The target is a bacterial two-component transcriptional regulator: MLARRANPDSVQTKLSVGDLELDLLTRKVQRAGQDIDLQPREFRLLEYLMKHSGQVVTRTMLLENVWEYHFDPQTNVIDVHISRLRSKIDKNFEEPLLHTIRGAGYSLRAAD

The starting nanobody, numbered sequentially along its chain: EVQLVESGGGLVQAGGSLRLSCVASGITISDDVLAWYRQPPGNERDWVATIVEDSTSYADSVKGRFTVSRDNAKNTLYLQMNSLEPEDTATYYCWDNDMMIWGQGTLVTVSS

Modelled complex:
């Protein structure tokens, strides 16, 4: 039974959206094969967005699930972190993946 | 080694003032979202104040009495506490939102 090391572990531990790859075990992130260095909060934000790829993620969802806040602290913490994440994963790449859905929230997705 | 170290706590009479400091080492905090929290004896940790770039926000209970600021050259976050009340008695914690790390805390006791 030499095939026991085949695929299953490596596939279950990774997220991908387009050419963006996130490894849950090593916590490494690559866009188009280039390493992306994220702070802990940025990684948690990206992971959540990738797990909801193609969905609209609201500000309330982010506060509750990424920051684990039960009230708005009257600051722009989400906007600041979205901007920083966008600058790291989209700014220098041809296809933007992180989209603002005006009046609703954010979505991480590749083009149709 | 990354750490936040609070200082400046102590015993003060009601109506008095204290200035807390949080010195960061192993990281630069100049661009981070930073906050102060406090944990009254036997209670949960409560949000006190946040600083994001040039913007500050405060819990209603401290608004007008407390001022958060930072000195990027000294890699230090401050909390100026004026008109202290016995209800301000708590352990005060520095929080770096981006790195998701807490300081060890500094005890403030306000006596009547």
């Amino acid at each position: 039974m030499l095939a026991r090391r085949a695929n299953p572990d490596s596939v279950q531990t990774k997220l991908s959206v387009g050419d963006l790859e996130l490894d849950l075990l090593t916590r490494k992130v690559q866009r188009a094969g280039q390493d992306i260095d994220l702070q802990p909060r940025e990684f948690r934000l990206l992971e959540y967005l990738m797990k909801h790829s193609g969905q609209v993620v609201t500000r309330t969802m982010l506060l509750e699930n990424v920051w684990e806040y039960h009230f708005d602290p009257q600051t722009n913490v989400i906007d600041v972190h979205i901007s920083r994440l966008r600058s790291k994963i989209d700014k220098n790449f041809e296809e933007p993946l992180l989209h603002t859905i005006r009046g609703a929230g954010y979505s991480l997705r590749a083009a149709d | 080694e990354v750490q936040l170290v609070e200082s400046g706590g102590g015993l003060v009479q009601a109506g008095g003032s204290l200035r807390l400091s949080c010195v960061a080492s192993g990281i630069t905090i100049s661009d981070d979202v930073l906050a102060w929290y406090r944990q009254p004896p036997g209670n949960e940790r409560d949000w006190v104040a946040t600083i994001v770039e040039d913007s500050t926000s405060y819990a209603d209970s401290v608004k007008g009495r407390f001022t958060v600021s930072r000195d990027n050259a000294k890699n230090t976050l401050y909390l100026q506490m004026n008109s202290l009340e016995p209800e301000d008695t708590a352990t005060y914690y520095c929080w770096d939102n981006d790195m998701m790390i807490w300081g060890q805390g500094t005890l403030v006791t306000v006596s009547s």

Every structure and binding effect described here was predicted by computation, and none was measured.

The first trial made the mutation S57T in the nanobody's CDR2 loop, and predicted affinity was essentially unchanged. Serine had only grazed the target's P73 and Q74, whereas threonine formed a hydrogen bond to Q74. The new bond brought no clear benefit, so the starting sequence remained the working design.

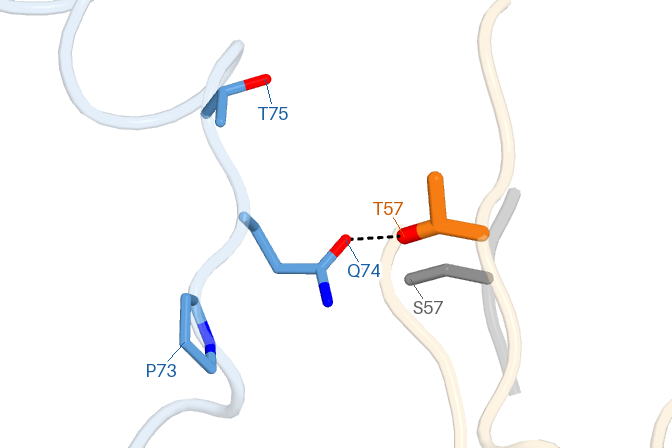
S57T beside target P73, Q74 and T75, with the old side chain in gray, the new one in orange and the target's residues in blue. The close-ups each come from a single predicted structure, whose polar contacts are dashed; the description keeps to bonds found in a majority of the models.

The second trial combined D31N in CDR1 with N97T in CDR3, and predicted affinity was lower. Binder D31 had made a backbone hydrogen bond with target R84, while N97 had hydrogen-bonded to target R41, W67 and Y69. The variant could not be placed reliably on the target, leaving its contacts unknown, and neither mutation was kept.

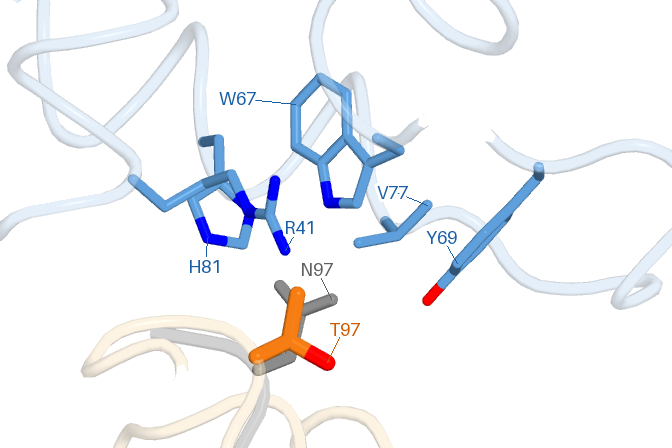
N97T among target R41, W67, Y69 and H81.

Next, D31N was paired with V52I in CDR2, giving a nanobody predicted to bind more tightly. N31 preserved the backbone hydrogen bond with target R84. Valine 52 had rested against target V80, and isoleucine lay against V77. The larger side chain may suit this hydrophobic patch of helix, although the two mutations were not separated. Both entered the working design, and the result made N97T the likelier culprit in the previous trial.

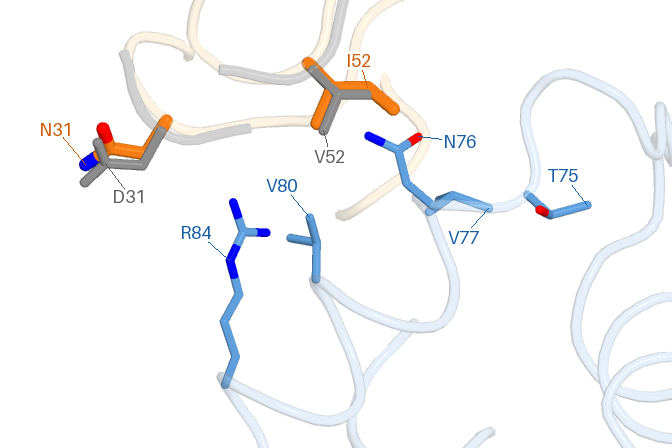
V52I and D31N with target V77, V80 and R84.

In trial 4, N97D alone raised predicted affinity. In the working design, the asparagine had made a backbone hydrogen bond with target R41 and a hydrogen bond to W67. Aspartate kept the bond to W67, formed a salt bridge with R41 and took over a hydrogen bond to target H81 from the binder's D98, which now sat against H81 and near target E42. Adding a negative charge beside arginine with almost no change in shape probably explains the gain. D97 was carried forward.

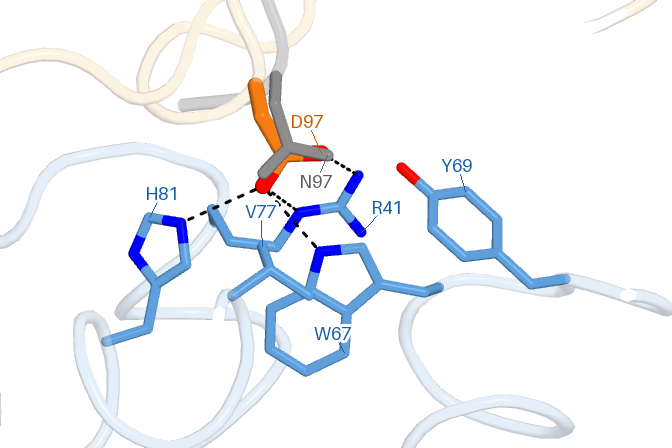
N97D with target R41, W67 and H81.

Trial 5 introduced I52H and D97W, which together were predicted to be severely damaging. No reliable bound arrangement emerged. Binder I52 had been touching target V77 and V80, a nonpolar surface that may suit histidine poorly, and bulky, neutral tryptophan could not reproduce the salt bridge from D97 to target R41. The pair was dropped.

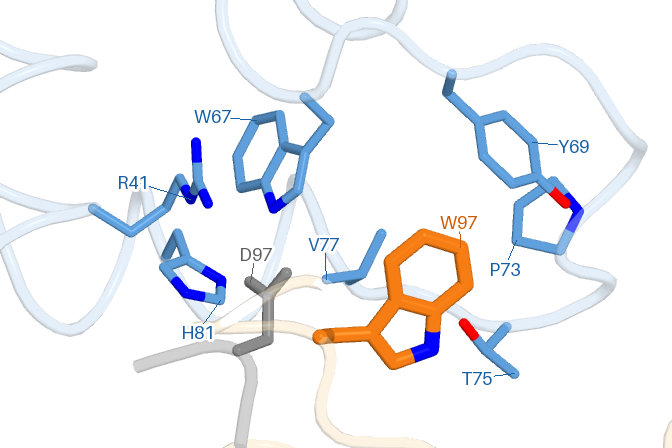
D97W amid target R41, W67, Y69 and H81.

With S57Q and D97Y, predicted affinity was far below that of the working design. Binder S57 had been hydrogen-bonded to the backbone of target P73 and in contact with Q74, but the new complex was too uncertain to show what replaced this. Tyrosine at 97 removed the charge and added bulk, a plausible cause of the decline. The working design stood.

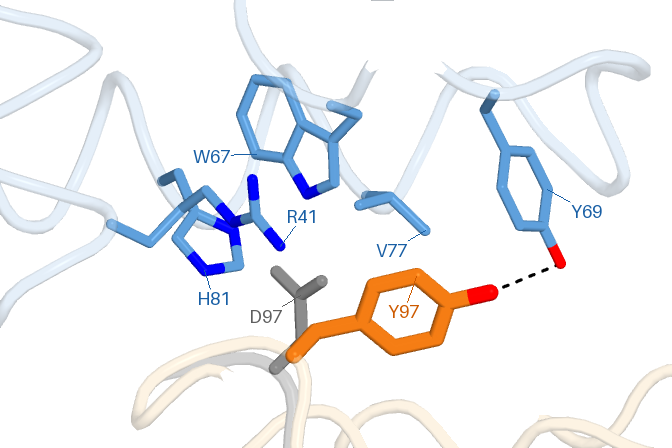
D97Y near target R41, W67 and H81.

The seventh trial, S57P with D98Y, was predicted to bind much more weakly. Proline still touched target Q74 but lacked serine's hydrogen bond to P73, and binder T50 lost contact with target T75. Tyrosine 98 gave up the salt bridge to target R84, which binder D32 picked up, and gained hydrogen bonds to target E42 and K88. These mixed changes do not readily explain so large a fall. Both mutations were discarded.

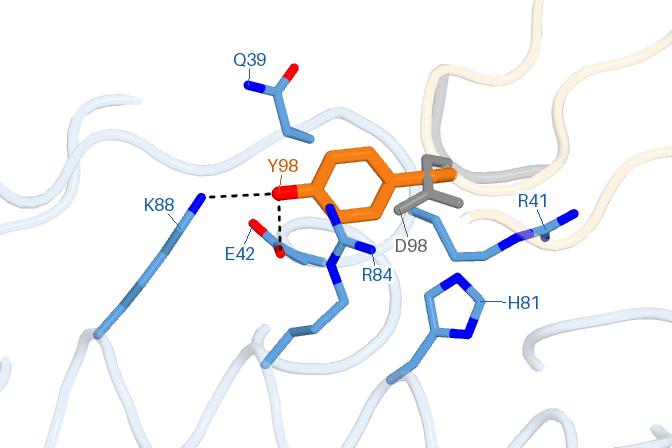
D98Y with target Q39, E42, R84 and K88.

I52A and D97N came next, and predicted affinity dropped sharply. Alanine lost isoleucine's contacts with target V77 and V80 and only brushed T75. Asparagine hydrogen-bonded to target R41, W67 and Y69 but could not form the salt bridge. Undoing trial 4 probably cost something, and the smaller side chain at 52 may have added to it. I52 and D97 stayed.

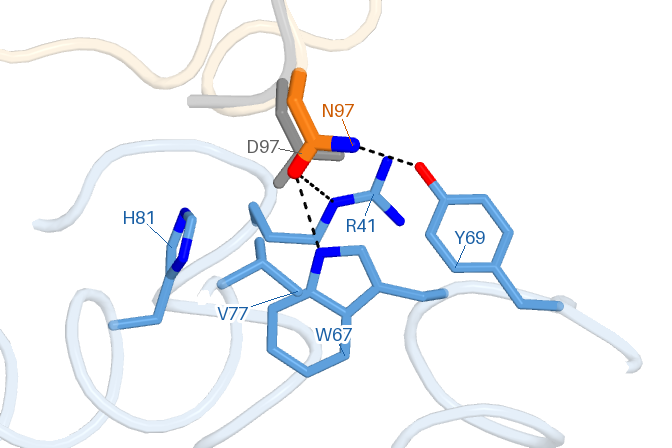
D97N alongside target R41, W67 and Y69.

Trial 9 joined N31Q to M99T in CDR3, a combination predicted to be damaging. Glutamine retained the backbone hydrogen bond with target R84. Methionine had lain against target P40, whereas the shorter threonine scarcely reached Q39 and P40. The loss of that nonpolar contact is the more visible explanation, though neither mutation was tested alone. Neither was adopted.

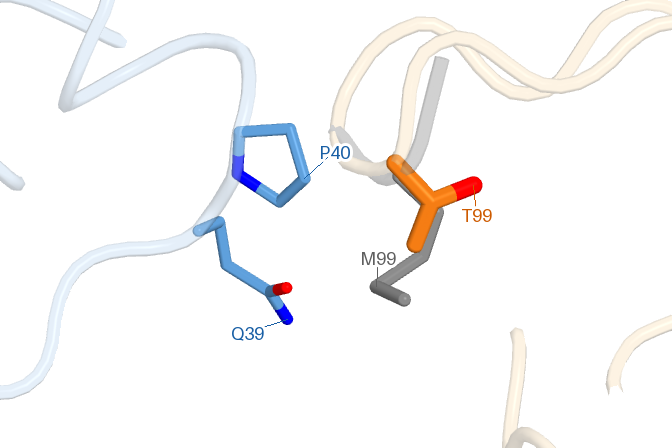
M99T next to target Q39 and P40.

Trial 10 brought S57Y and D98N, and predicted affinity was higher. Tyrosine traded serine's contacts with target P73 and Q74 for one with T75, which binder T50 no longer touched. Asparagine 98 kept the main-chain hydrogen bond with target R41 and the contact with H81. It gave up the salt bridge to target R84, but hydrogen-bonded to Q39 and removed a negative charge from beside E42. Relief of that repulsion may have helped, as may the tyrosine's new contact. Both joined the working design.

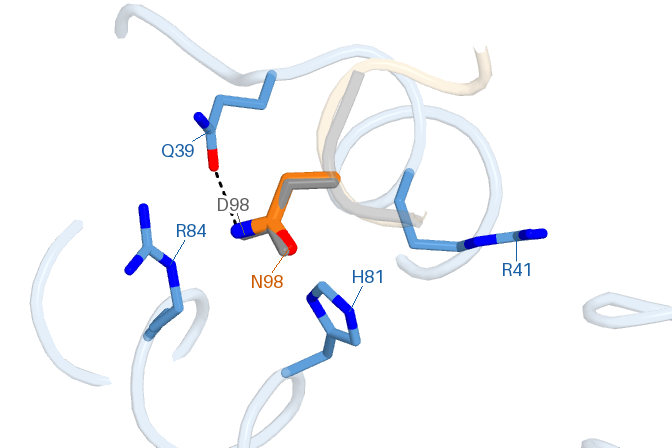
D98N among target Q39, R41, H81 and R84.

N31H and D97S, in trial 11, were predicted to weaken binding greatly. The variant had no dependable placement on the target. Binder N31 had by now been only skimming target R84, while D97 had bonded to target R41, W67 and H81, so there seemed more to lose at 97. The working design was unchanged.

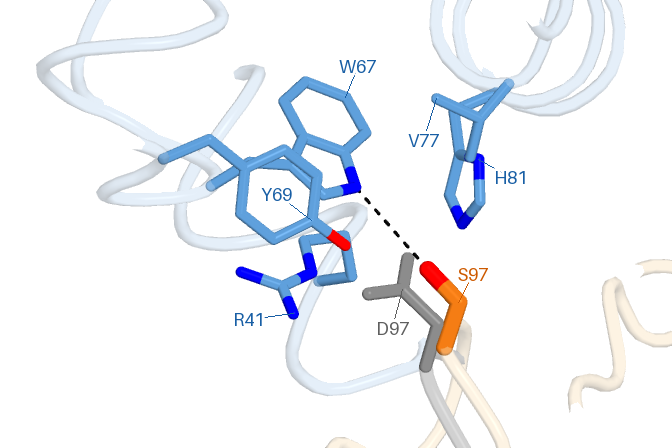
D97S with target R41, W67 and H81.

Pairing Y57I with D97Q gave much lower predicted affinity, and the structure was too uncertain for contacts to be read. The mutations removed the ring that had met target T75 and the charge that had paired with target R41. Glutamine can form hydrogen bonds, but being longer and neutral, it may be a poor substitute for aspartate here. The pair was set aside.

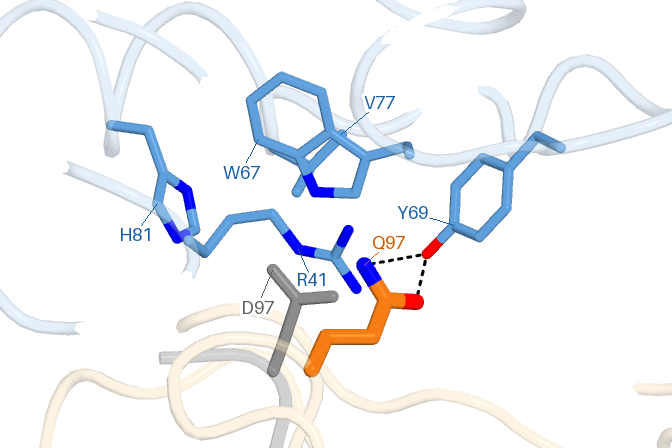
D97Q near target R41, W67, Y69 and H81.

Trial 13 combined I52G with M100Y in CDR3 and was predicted to be highly damaging. Isoleucine had touched target N76 and V77, whereas glycine made no lasting contact, and binder Y57 shifted from target T75 to N76. Tyrosine 100 stayed against target R41 and R44 and added hydrogen bonds to them, but lost methionine's contact with P40. The new bonds apparently could not offset the lost packing, and neither mutation was retained.

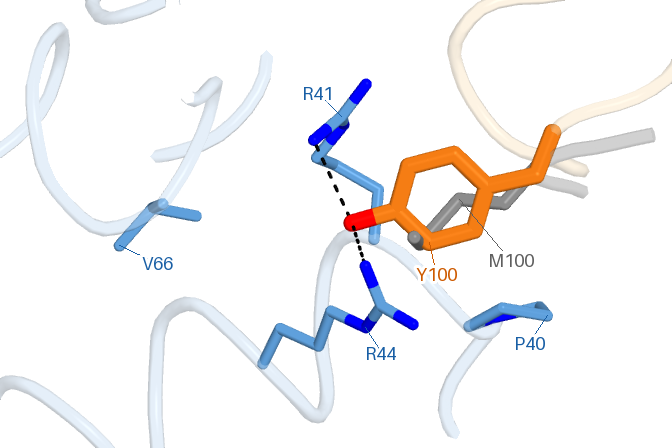
M100Y beside target P40, R41 and R44.

The single mutation N98Y lowered predicted affinity. Tyrosine preserved the main-chain bond with target R41 and exchanged the hydrogen bond to Q39 for one to R84. Farther away, the binder's framework residue W47 lost its contacts with target F71 and P73, suggesting that accommodating the ring shifted the nanobody. N98 stayed in place.

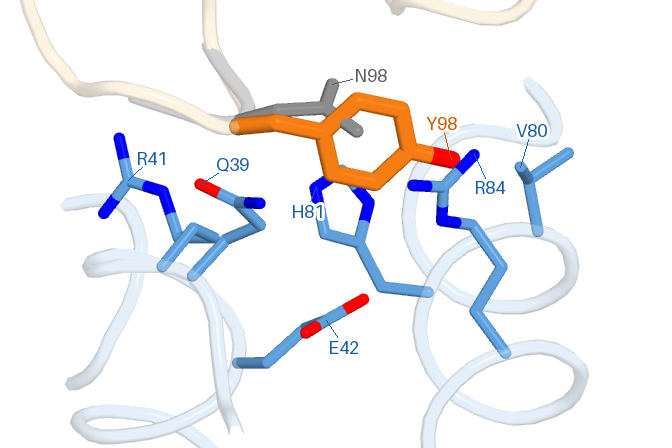
N98Y with target Q39, R41, H81 and R84.

In trial 15, the variant carrying Y57E and D97H was predicted to bind far more weakly. Glutamate lost tyrosine's contact with target T75 and only grazed Q74 and N76. Histidine kept a backbone hydrogen bond with target R41 and touched F71, but the salt bridge and the bonds to W67 and H81 were gone. Binder V33 also parted from target V77. Any of these losses could have contributed, and the variant was dropped.

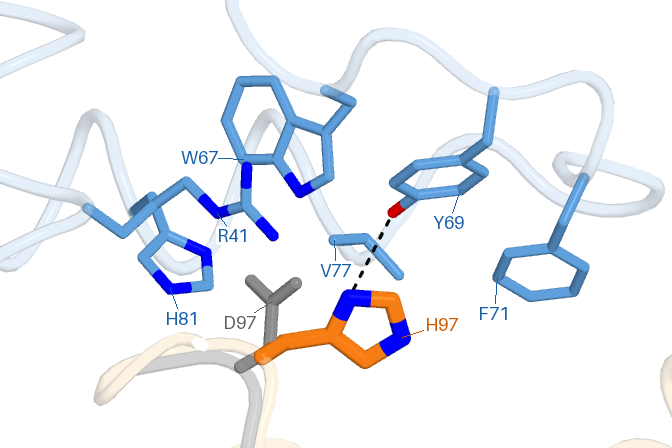
D97H among target R41, W67, F71 and H81.

Y57V with D97S produced a steep fall in predicted affinity. There was no trustworthy structure to inspect, but valine offers less surface than tyrosine for meeting target T75, and serine has no charge for target R41. The mutation shared with trial 11 cast suspicion on D97S. The working design kept Y57 and D97.

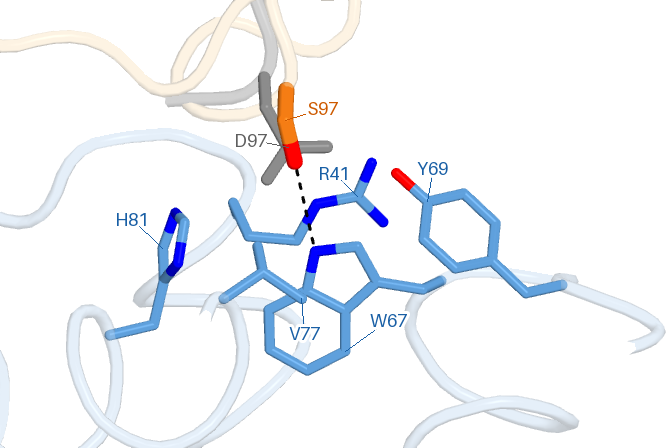
D97S alongside target R41, W67, Y69 and H81.

Trial 18 made D97S on its own, and it was predicted to be severely damaging. The nanobody could not be positioned with confidence, probably because short, neutral serine cannot replace aspartate's links to target R41, W67 and H81. This mutation was therefore enough to account for large losses like those in trials 11 and 16, which say little about N31H or Y57V. It was not kept.

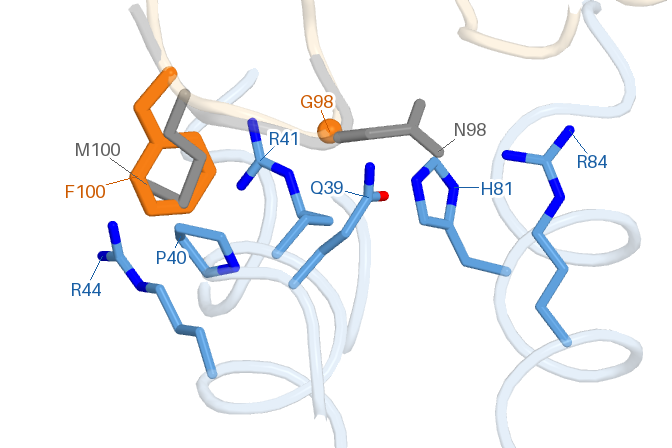
N98G and M100F with target Q39, P40, R41, R44 and H81.



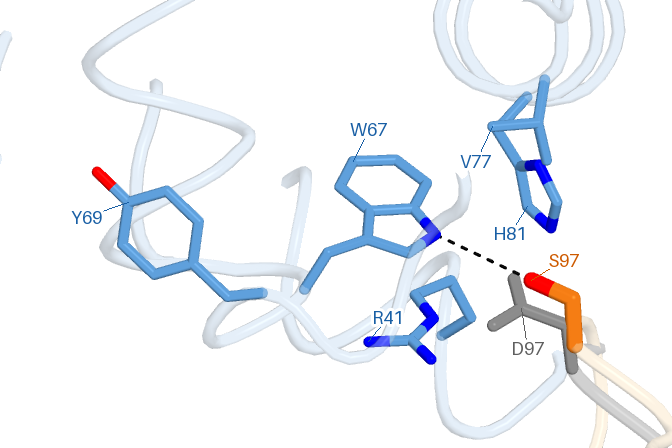
D97S near target R41, W67, V77 and H81.

Just before that, trial 17 had combined N98G with M100F on the same working design, and predicted affinity was much lower. Glycine kept only the main-chain bond with target R41, losing asparagine's contacts with Q39 and H81, and binder D97 lost its hydrogen bond to H81. Phenylalanine touched target P40, R41 and R44 as methionine had, which points toward the glycine without isolating it. Neither mutation was carried forward.

The best design overall carried D31N, V52I, S57Y, N97D and D98N. It was predicted to bind far more tightly than the starting nanobody, with a confidently modelled interface.

Its sequence: EVQLVESGGGLVQAGGSLRLSCVASGITISNDVLAWYRQPPGNERDWVATIIEDSTYYADSVKGRFTVSRDNAKNTLYLQMNSLEPEDTATYYCWDDNMMIWGQGTLVTVSS

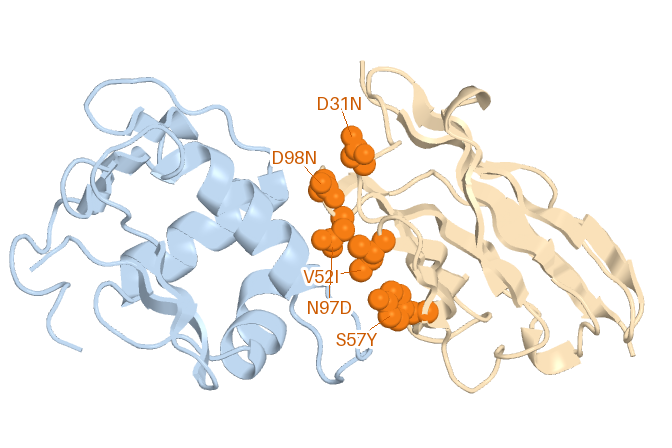
The whole final complex, with the target in pale blue, the binder in pale orange and the side chains that differ from the start as orange spheres.

Against this target, the predictions favor above all an aspartate at binder position 97, pairing with target R41 and hydrogen-bonding to W67 and H81. Every variant that replaced it fared much worse. The rest of that CDR3 stretch did best with asparagine at 98, bonding to target Q39 and the R41 backbone, and methionines at 99 and 100 covering target P40, with M100 also reaching R41 and R44. In CDR2, the predictions favor isoleucine at 52 against target V77 and tyrosine at 57 against T75, supported by binder V33 on target V77 and binder W47 on target F71 and P73. Most preferences outside position 97 rest on paired mutations and are less certain. The changes to avoid are removing the charge at 97, putting tyrosine at 98 and, more tentatively, shrinking the side chains at 52, 98 or 99.